Interviewer: A tyrosine near the end of the target's chain lies against two phenylalanines of our starting nanobody. The target is the putative chloroplastic GTP diphosphokinase RSH1 from Pentapetalae, possibly just one domain of it.

Its sequence is: MSSREFVDTITRDLLGSRVFVFTPGGEIKHLPKGATVIDYAYMIHTEIGNKMVAAKVNGNLVSPLHVLANAEVVEIITYNIVY

The starting nanobody is: QVQLQESGGGLVMTGGSLRLSCAVSGRTSSIDLYAWFRQAPGKEREFVSGMIVSNGLTYSADSVKDRFTISRDKTKNTVYLQMNSLKPEDTAVYYCAADVDNSGSYGPVGDYEFYWGQGTQVTVSS

This is the structural model for those sequences.
Amino acid sequence: MSSREFVDTITRDLLGSRVFVFTPGGEIKHLPKGATVIDYAYMIHTEIGNKMVAAKVNGNLVSPLHVLANAEVVEIITYNIVY
Amino acid sequence: QVQLQESGGGLVMTGGSLRLSCAVSGRTSSIDLYAWFRQAPGKEREFVSGMIVSNGLTYSADSVKDRFTISRDKTKNTVYLQMNSLKPEDTAVYYCAADVDNSGSYGPVGDYEFYWGQGTQVTVSS
């Protein structure tokens, strides 16, 4: 096995199994590849997932079905009811 | 400040259609998301449909998918909810809502303030 072949195999395996994103403050979060923002919201907490309406990814609003990519900065937007 | 006022609610038969309107006024330039919510008696308020202002992307809750469509007339500053194939379980007070961009979060969840209308009643009868 060549050095390049080994590196390509390891890189492919790591990128093929997980994705990582950042909080706005720079904390790293890991999810399975293919995970959406709504999946991420539920990973944080059930209540967050239930109340999610949108997210910001790299400063741009996206729907809950947005598929996460490596190194994205993600901020989940939930609603609050003001009585 | 942002002000929202819903109209167009009423009584409709099962299978019917209704279009709700939401007049938007005030400091509208910072609004990044419009949404419709609904609340039936004894239930928590739930998301219905949303529209991202920057690119016009819309999305809806699974329960109303393919039946309800959110839209906007920029010239009238009015947001609409077209409701088709109405069912008795759609009976609720419907609220128009707007999110104002308020960055400041360090954690994974933003501290955002939503503006709400007063609501309009939709009643779907058999």

How do they meet?

Designer: All structures and binding effects here are computed, not measured. Numbering runs sequentially along each chain, without an antibody scheme. That tyrosine is the target's Y79, which, with V53, meets the binder's F37 and F114. The binder's CDR3 runs along the target strand containing E75 and I76, while CDR1 and CDR2 reach target L61.

Interviewer: Each trial makes replacements in the binder. Does G104→S, in CDR3, show enhanced predicted affinity over the start?

Designer: Yes, enhanced, so it becomes the current lead. Glycine has no steady contact, and serine only grazes target E75. That hardly explains the gain, though serine may make the loop less floppy.

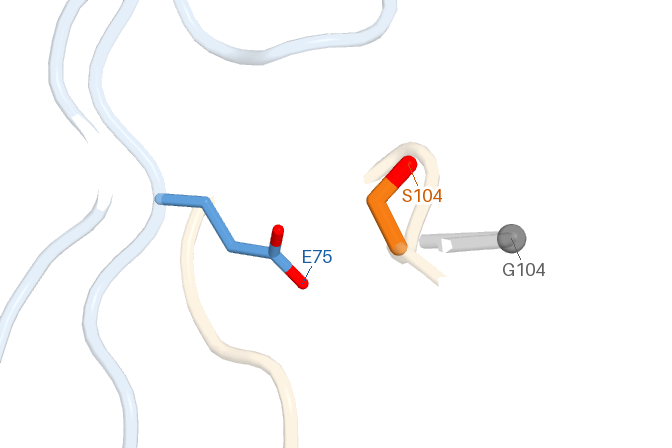
G104→S beside target E75, with the old side chain gray, the new one orange and target residues blue. Only one of the repeated predictions is pictured each time, with dashes for its possible hydrogen bonds; a bond that most other predictions lack is treated as absent in the text.

Interviewer: What's the predicted binding outcome of G107→S with V109→K, both in CDR3?

Designer: A large reduction, with no reliable binding arrangement. In the current lead, G107 brushes target T23 and P24, and V109 rests against the helix residues I44 and I48. A charged lysine probably suits those isoleucines poorly, but this trial cannot separate the replacements.

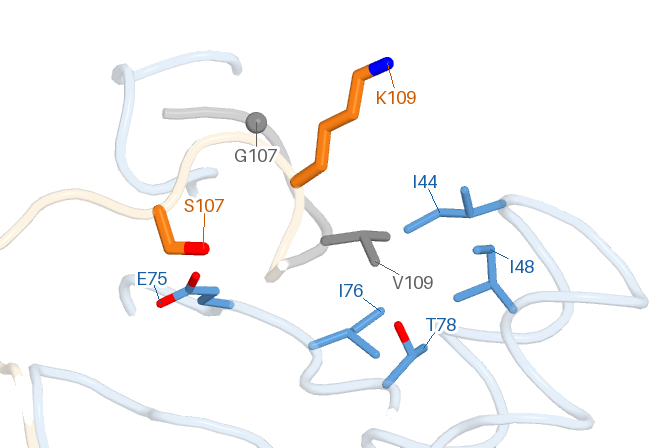
V109→K and G107→S, laid onto the earlier design's pose, with target I44, I48 and E75.

Interviewer: How does I52→T in CDR2, with Y112→H in CDR3, fare in the predictions?

Designer: It fares worse. I52 touches target L61 and V62, whereas threonine keeps only L61. Histidine retains the tyrosine's hydrogen bond to target E75 and its contact with I77, but loses the backbone bonds to T78 and N80. Binder F47 also leaves target V53. These losses may outweigh gains such as a salt bridge from binder D32 to target K56.

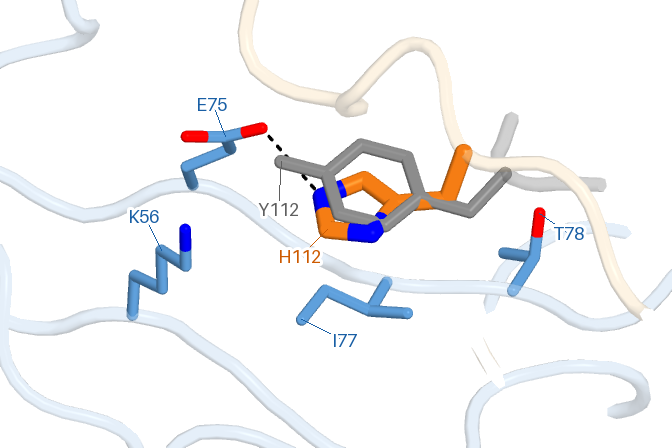
Y112→H with target K56, E75, I77 and T78.

Interviewer: Does P108→E, in CDR3, enhance predicted affinity over the current lead?

Designer: No, it diminishes it. Proline nestles against target T23 and I44, and its backbone bonds to I76. Glutamate keeps the latter contacts and forms a salt bridge with target K29, but loses T23 and approaches the negative E27. Repulsion and the loss of proline's rigidity plausibly cost more than the bridge returns.

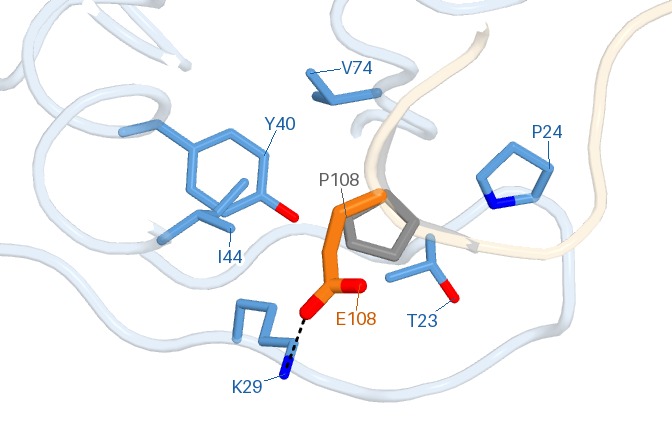
P108→E with target T23, K29, Y40 and I44.

Interviewer: What's the computed outcome of F114→Y, in CDR3?

Designer: A large reduction, and the binder cannot be placed with confidence. F114 lies against target V53 and I77. Tyrosine adds only a hydroxyl, so I infer that this nonpolar spot lacks either room or a hydrogen-bond partner for it.

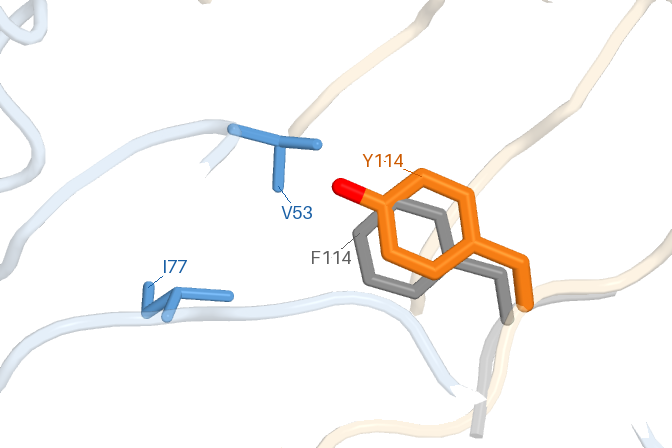
F114→Y with target V53 and I77.

Interviewer: How is the CDR3 pair S104→I and D111→S expected to fare?

Designer: Worse. Isoleucine loses the serine's light touch on target E75, and position 111 trades a hydrogen bond to target T78 for one to N80. Binder S105 also loses its backbone bond to E75. Either replacement could be loosening the loop's hold on the strand.

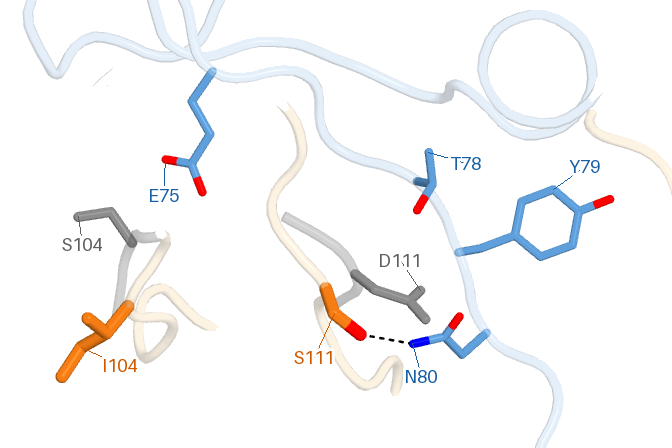
D111→S and S104→I with target E75, T78, Y79 and N80.

Interviewer: Is modelled affinity enhanced by D32→G in CDR1 together with G107→I?

Designer: No, it is greatly diminished, and no dependable complex emerges. D32 leans on target L61, and glycine has no side chain to offer there. Isoleucine puts branched bulk where G107 skims target T23 and P24. Lost contact or crowding could be responsible.

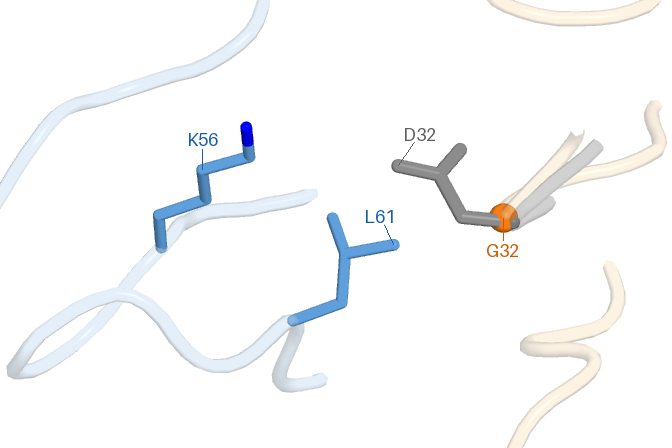
D32→G with target K56 and L61.

Interviewer: What's the predicted outcome of P108→H with G110→H in CDR3?

Designer: A large reduction, leaving the binding position uncertain. In the current lead, P108 bonds through its backbone to target I76, and G110 to I76 and T78. Such pairing needs the chains close together, and the histidine rings may prevent that.

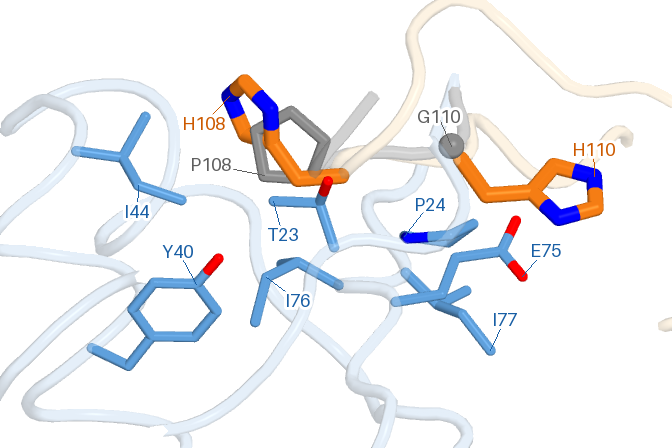
P108→H and G110→H with target T23, I44, E75 and I76.

Interviewer: How does G110→A alone fare in the model?

Designer: About equally, so the current lead stays. Alanine preserves the backbone bonds to target I76 and T78 and adds contact with E75, while binder Y112 stops resting against E75. There seems to be room for a small side chain.

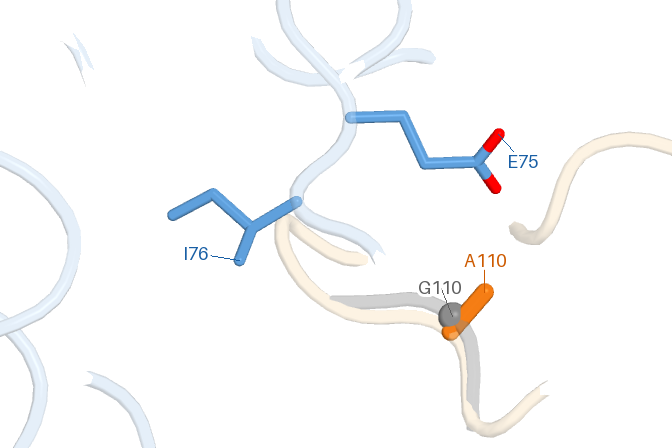
G110→A with target E75 and I76.

Interviewer: Does S105→Y with Y112→K, both in CDR3, enhance predicted affinity?

Designer: No, it is much diminished, with no trustworthy pose. In the current lead, S105 and Y112 both hydrogen-bond to target E75. Lysine might seem a natural partner for that glutamate, but the target's positive K56 is also nearby. Alternatively, tyrosine may be too large at 105.

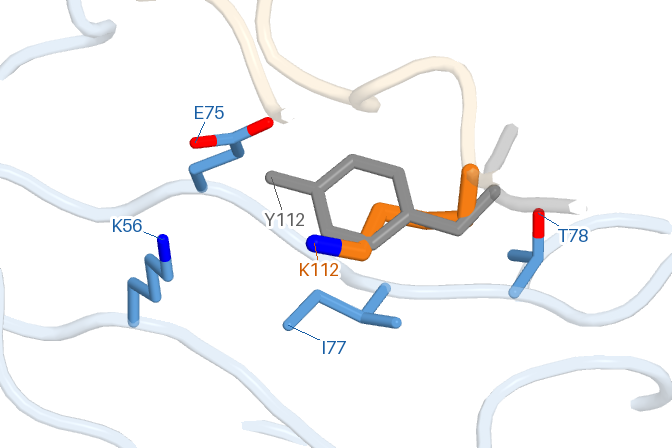
Y112→K with target K56, E75, I77 and T78.

Interviewer: What's the expected binding outcome of L33→Q, in CDR1?

Designer: A large reduction, and the model finds no convincing placement. L33 has only glancing contact with target V53, A54 and L61, which does not explain so large an effect. Leucine may support the binder's own loops, or polar glutamine may sit badly beside that greasy patch.

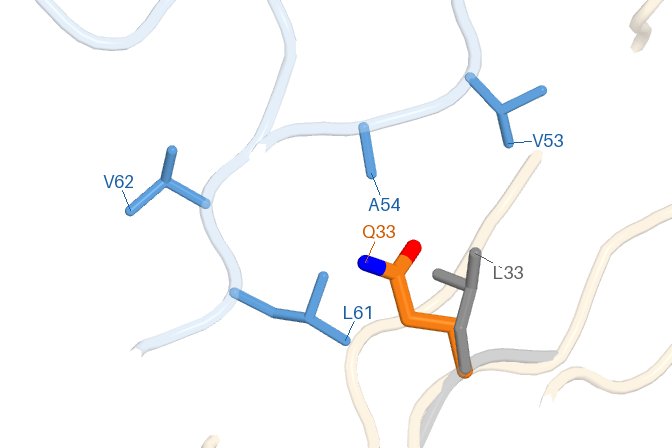
L33→Q, laid onto the earlier design's pose, with target V53, A54, L61 and V62.

Interviewer: How does D32→S with Y112→V fare computationally?

Designer: It fares worse. Serine reaches target L61 more faintly than aspartate does. Valine keeps target I77 and the backbone bonds to T78 and N80, but gives up E75, and binder W116 loses target Y79. The interface thins in several places, so neither replacement can take the blame alone.

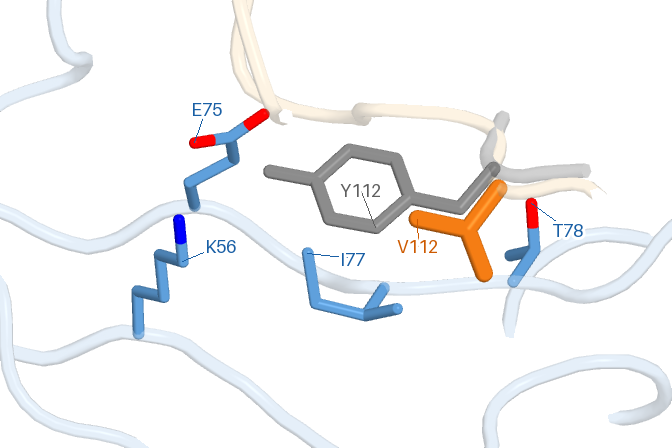
Y112→V with target K56, E75, I77 and T78.

Interviewer: Does G110→S with Y112→D show enhanced predicted affinity?

Designer: Yes, enhanced, and both join G104→S in the current lead. Serine keeps the glycine's backbone pairing and adds contact with target E75. Aspartate gives up E75 but retains I77 and the backbone bonds to T78 and N80, so the tyrosine's bond to E75 appears dispensable. A negative charge might suit nearby target K56, though no salt bridge from D112 appears. The credit belongs to the pair.

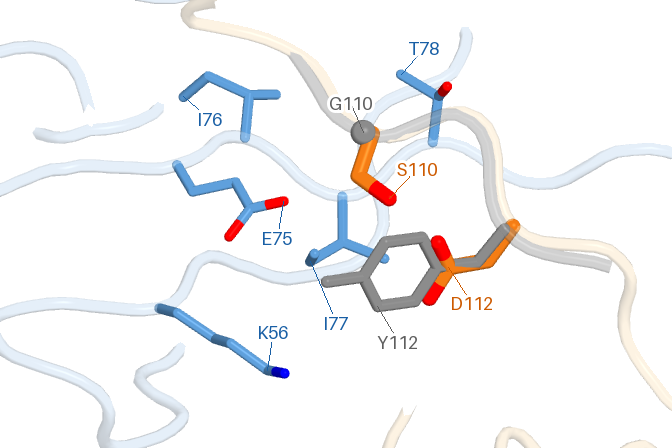
Y112→D and G110→S with target K56, E75, I76, I77 and T78.

Interviewer: What's the modelled outcome of I52→F with D112→G?

Designer: A large reduction. Phenylalanine adds target A54 and S63 to the isoleucine's L61 and V62, but glycine loses I77 and the backbone bond to N80. Binder F47 also leaves target V53, and binder E113 leaves V82. The ring may displace its neighbors, or glycine may slacken CDR3. Extra contact at one position guarantees little.

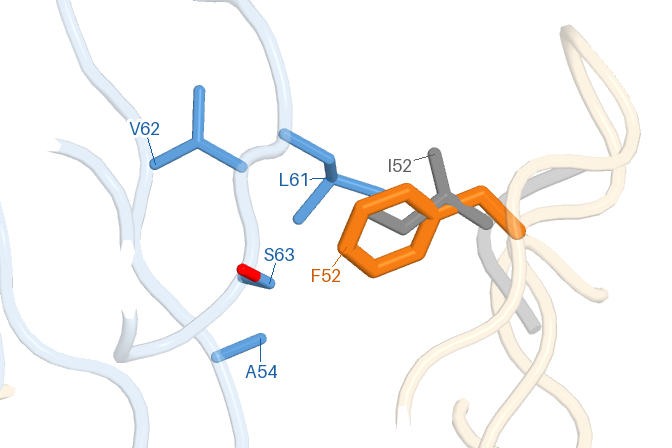
I52→F with target A54, L61, V62 and S63.

Interviewer: How is I52→D, by itself, predicted to fare?

Designer: Far worse, without a credible bound arrangement. Isoleucine covers target L61 and V62 with hydrocarbon. Aspartate would probably have to shed water against those nonpolar side chains with nothing to balance its charge.

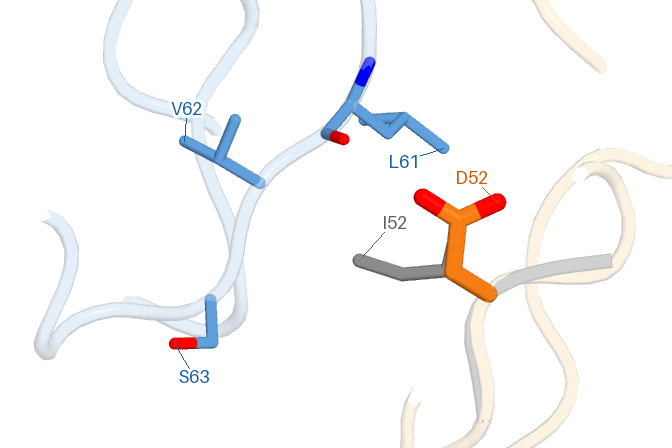
I52→D, laid onto the earlier design's pose, with target L61, V62 and S63.

Interviewer: Does Y106→S, in CDR3, enhance computed affinity over the current lead?

Designer: Yes, and it is carried forward. Both residues bond backbone to backbone with target G25, which needs no aromatic ring. Binder V109 loses target I44, so the contacts don't explain the improvement. Perhaps the smaller side chain sits more easily beside that target loop.

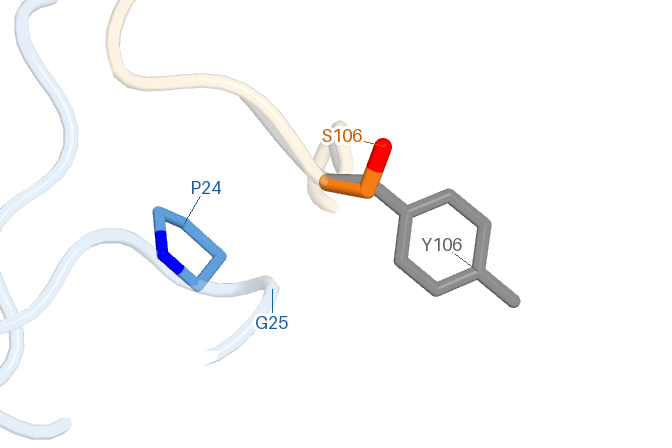
Y106→S with target P24 and G25.

Interviewer: What's the predicted outcome of L33→M with S110→T?

Designer: A large reduction. Methionine settles against target V53 but loses the leucine's light contacts with A54 and L61. Threonine keeps the strand pairing and adds a hydrogen bond to target E75. Binder V109 regains target I44, while binder W116 loses Y79. These shifts hardly account for the drop. Since L33→Q also does badly, leucine's shape may matter, but threonine's branching could contribute too.

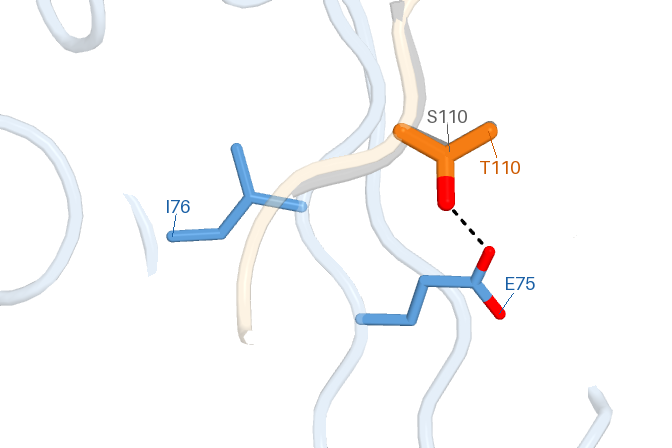
S110→T with target E75 and I76.

Interviewer: How does G107→S alone fare in the predictions?

Designer: About equally, so it is not kept. Its faint contacts shift from target T23 and P24 to P24 and E75, and binder V109 takes over target I44 from binder P108. This points to V109→K as the likelier problem in their earlier pairing, although the surrounding loop has since changed.

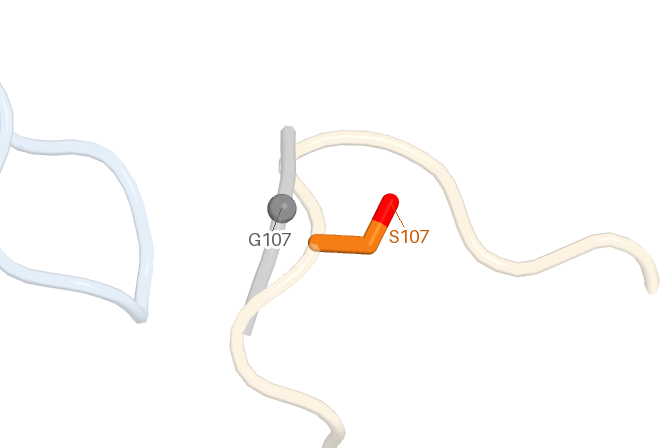
Close-up of G107→S, with no target residue near enough to be drawn.

Interviewer: Which design comes out best overall?

Designer: The one carrying G104→S, Y106→S, G110→S and Y112→D. It is predicted to bind far better than the start, with moderate confidence in the interface.

Its sequence is: QVQLQESGGGLVMTGGSLRLSCAVSGRTSSIDLYAWFRQAPGKEREFVSGMIVSNGLTYSADSVKDRFTISRDKTKNTVYLQMNSLKPEDTAVYYCAADVDNSSSSGPVSDDEFYWGQGTQVTVSS

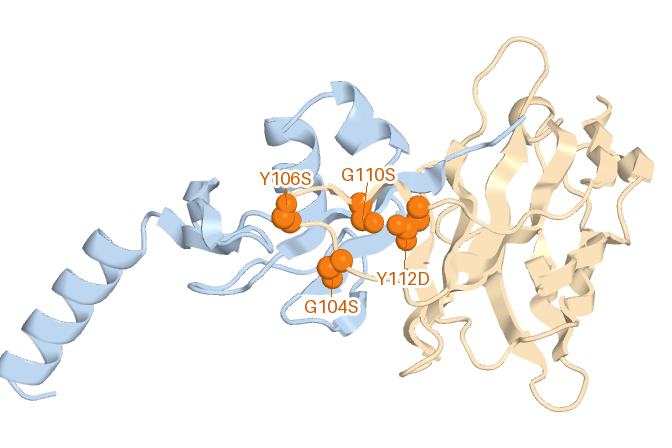
The whole final complex, with the target pale blue, the binder pale orange and side chains that differ from the start as orange spheres.

Interviewer: What does this target want from a binder?

Designer: The predictions favor a CDR3 whose backbone pairs with the target: binder 106 with G25, 108 with I76, 110 with I76 and T78, and 112 with T78 and N80. They favor compact side chains along it, with serine at 104 and 106, proline at 108, and serine at 110 together with aspartate at 112.

They also favor nonpolar cover for the target's nonpolar patches: binder I52 on L61 and V62, V109 on I48, and F114 on V53, I77 and Y79, with leucine kept at 33. The framework's F37, F47, R45 and W116, CDR2's Y59, and the salt bridge from binder D101 to target K56 contribute contacts too, though no trial replaces them.

The predictions disfavor charge at 52 or 108, glutamine at 33 and a hydroxyl on the ring at 114. Lysine at 109 and bulk at 105, 107 or 110 also look risky, but those appear only in paired replacements.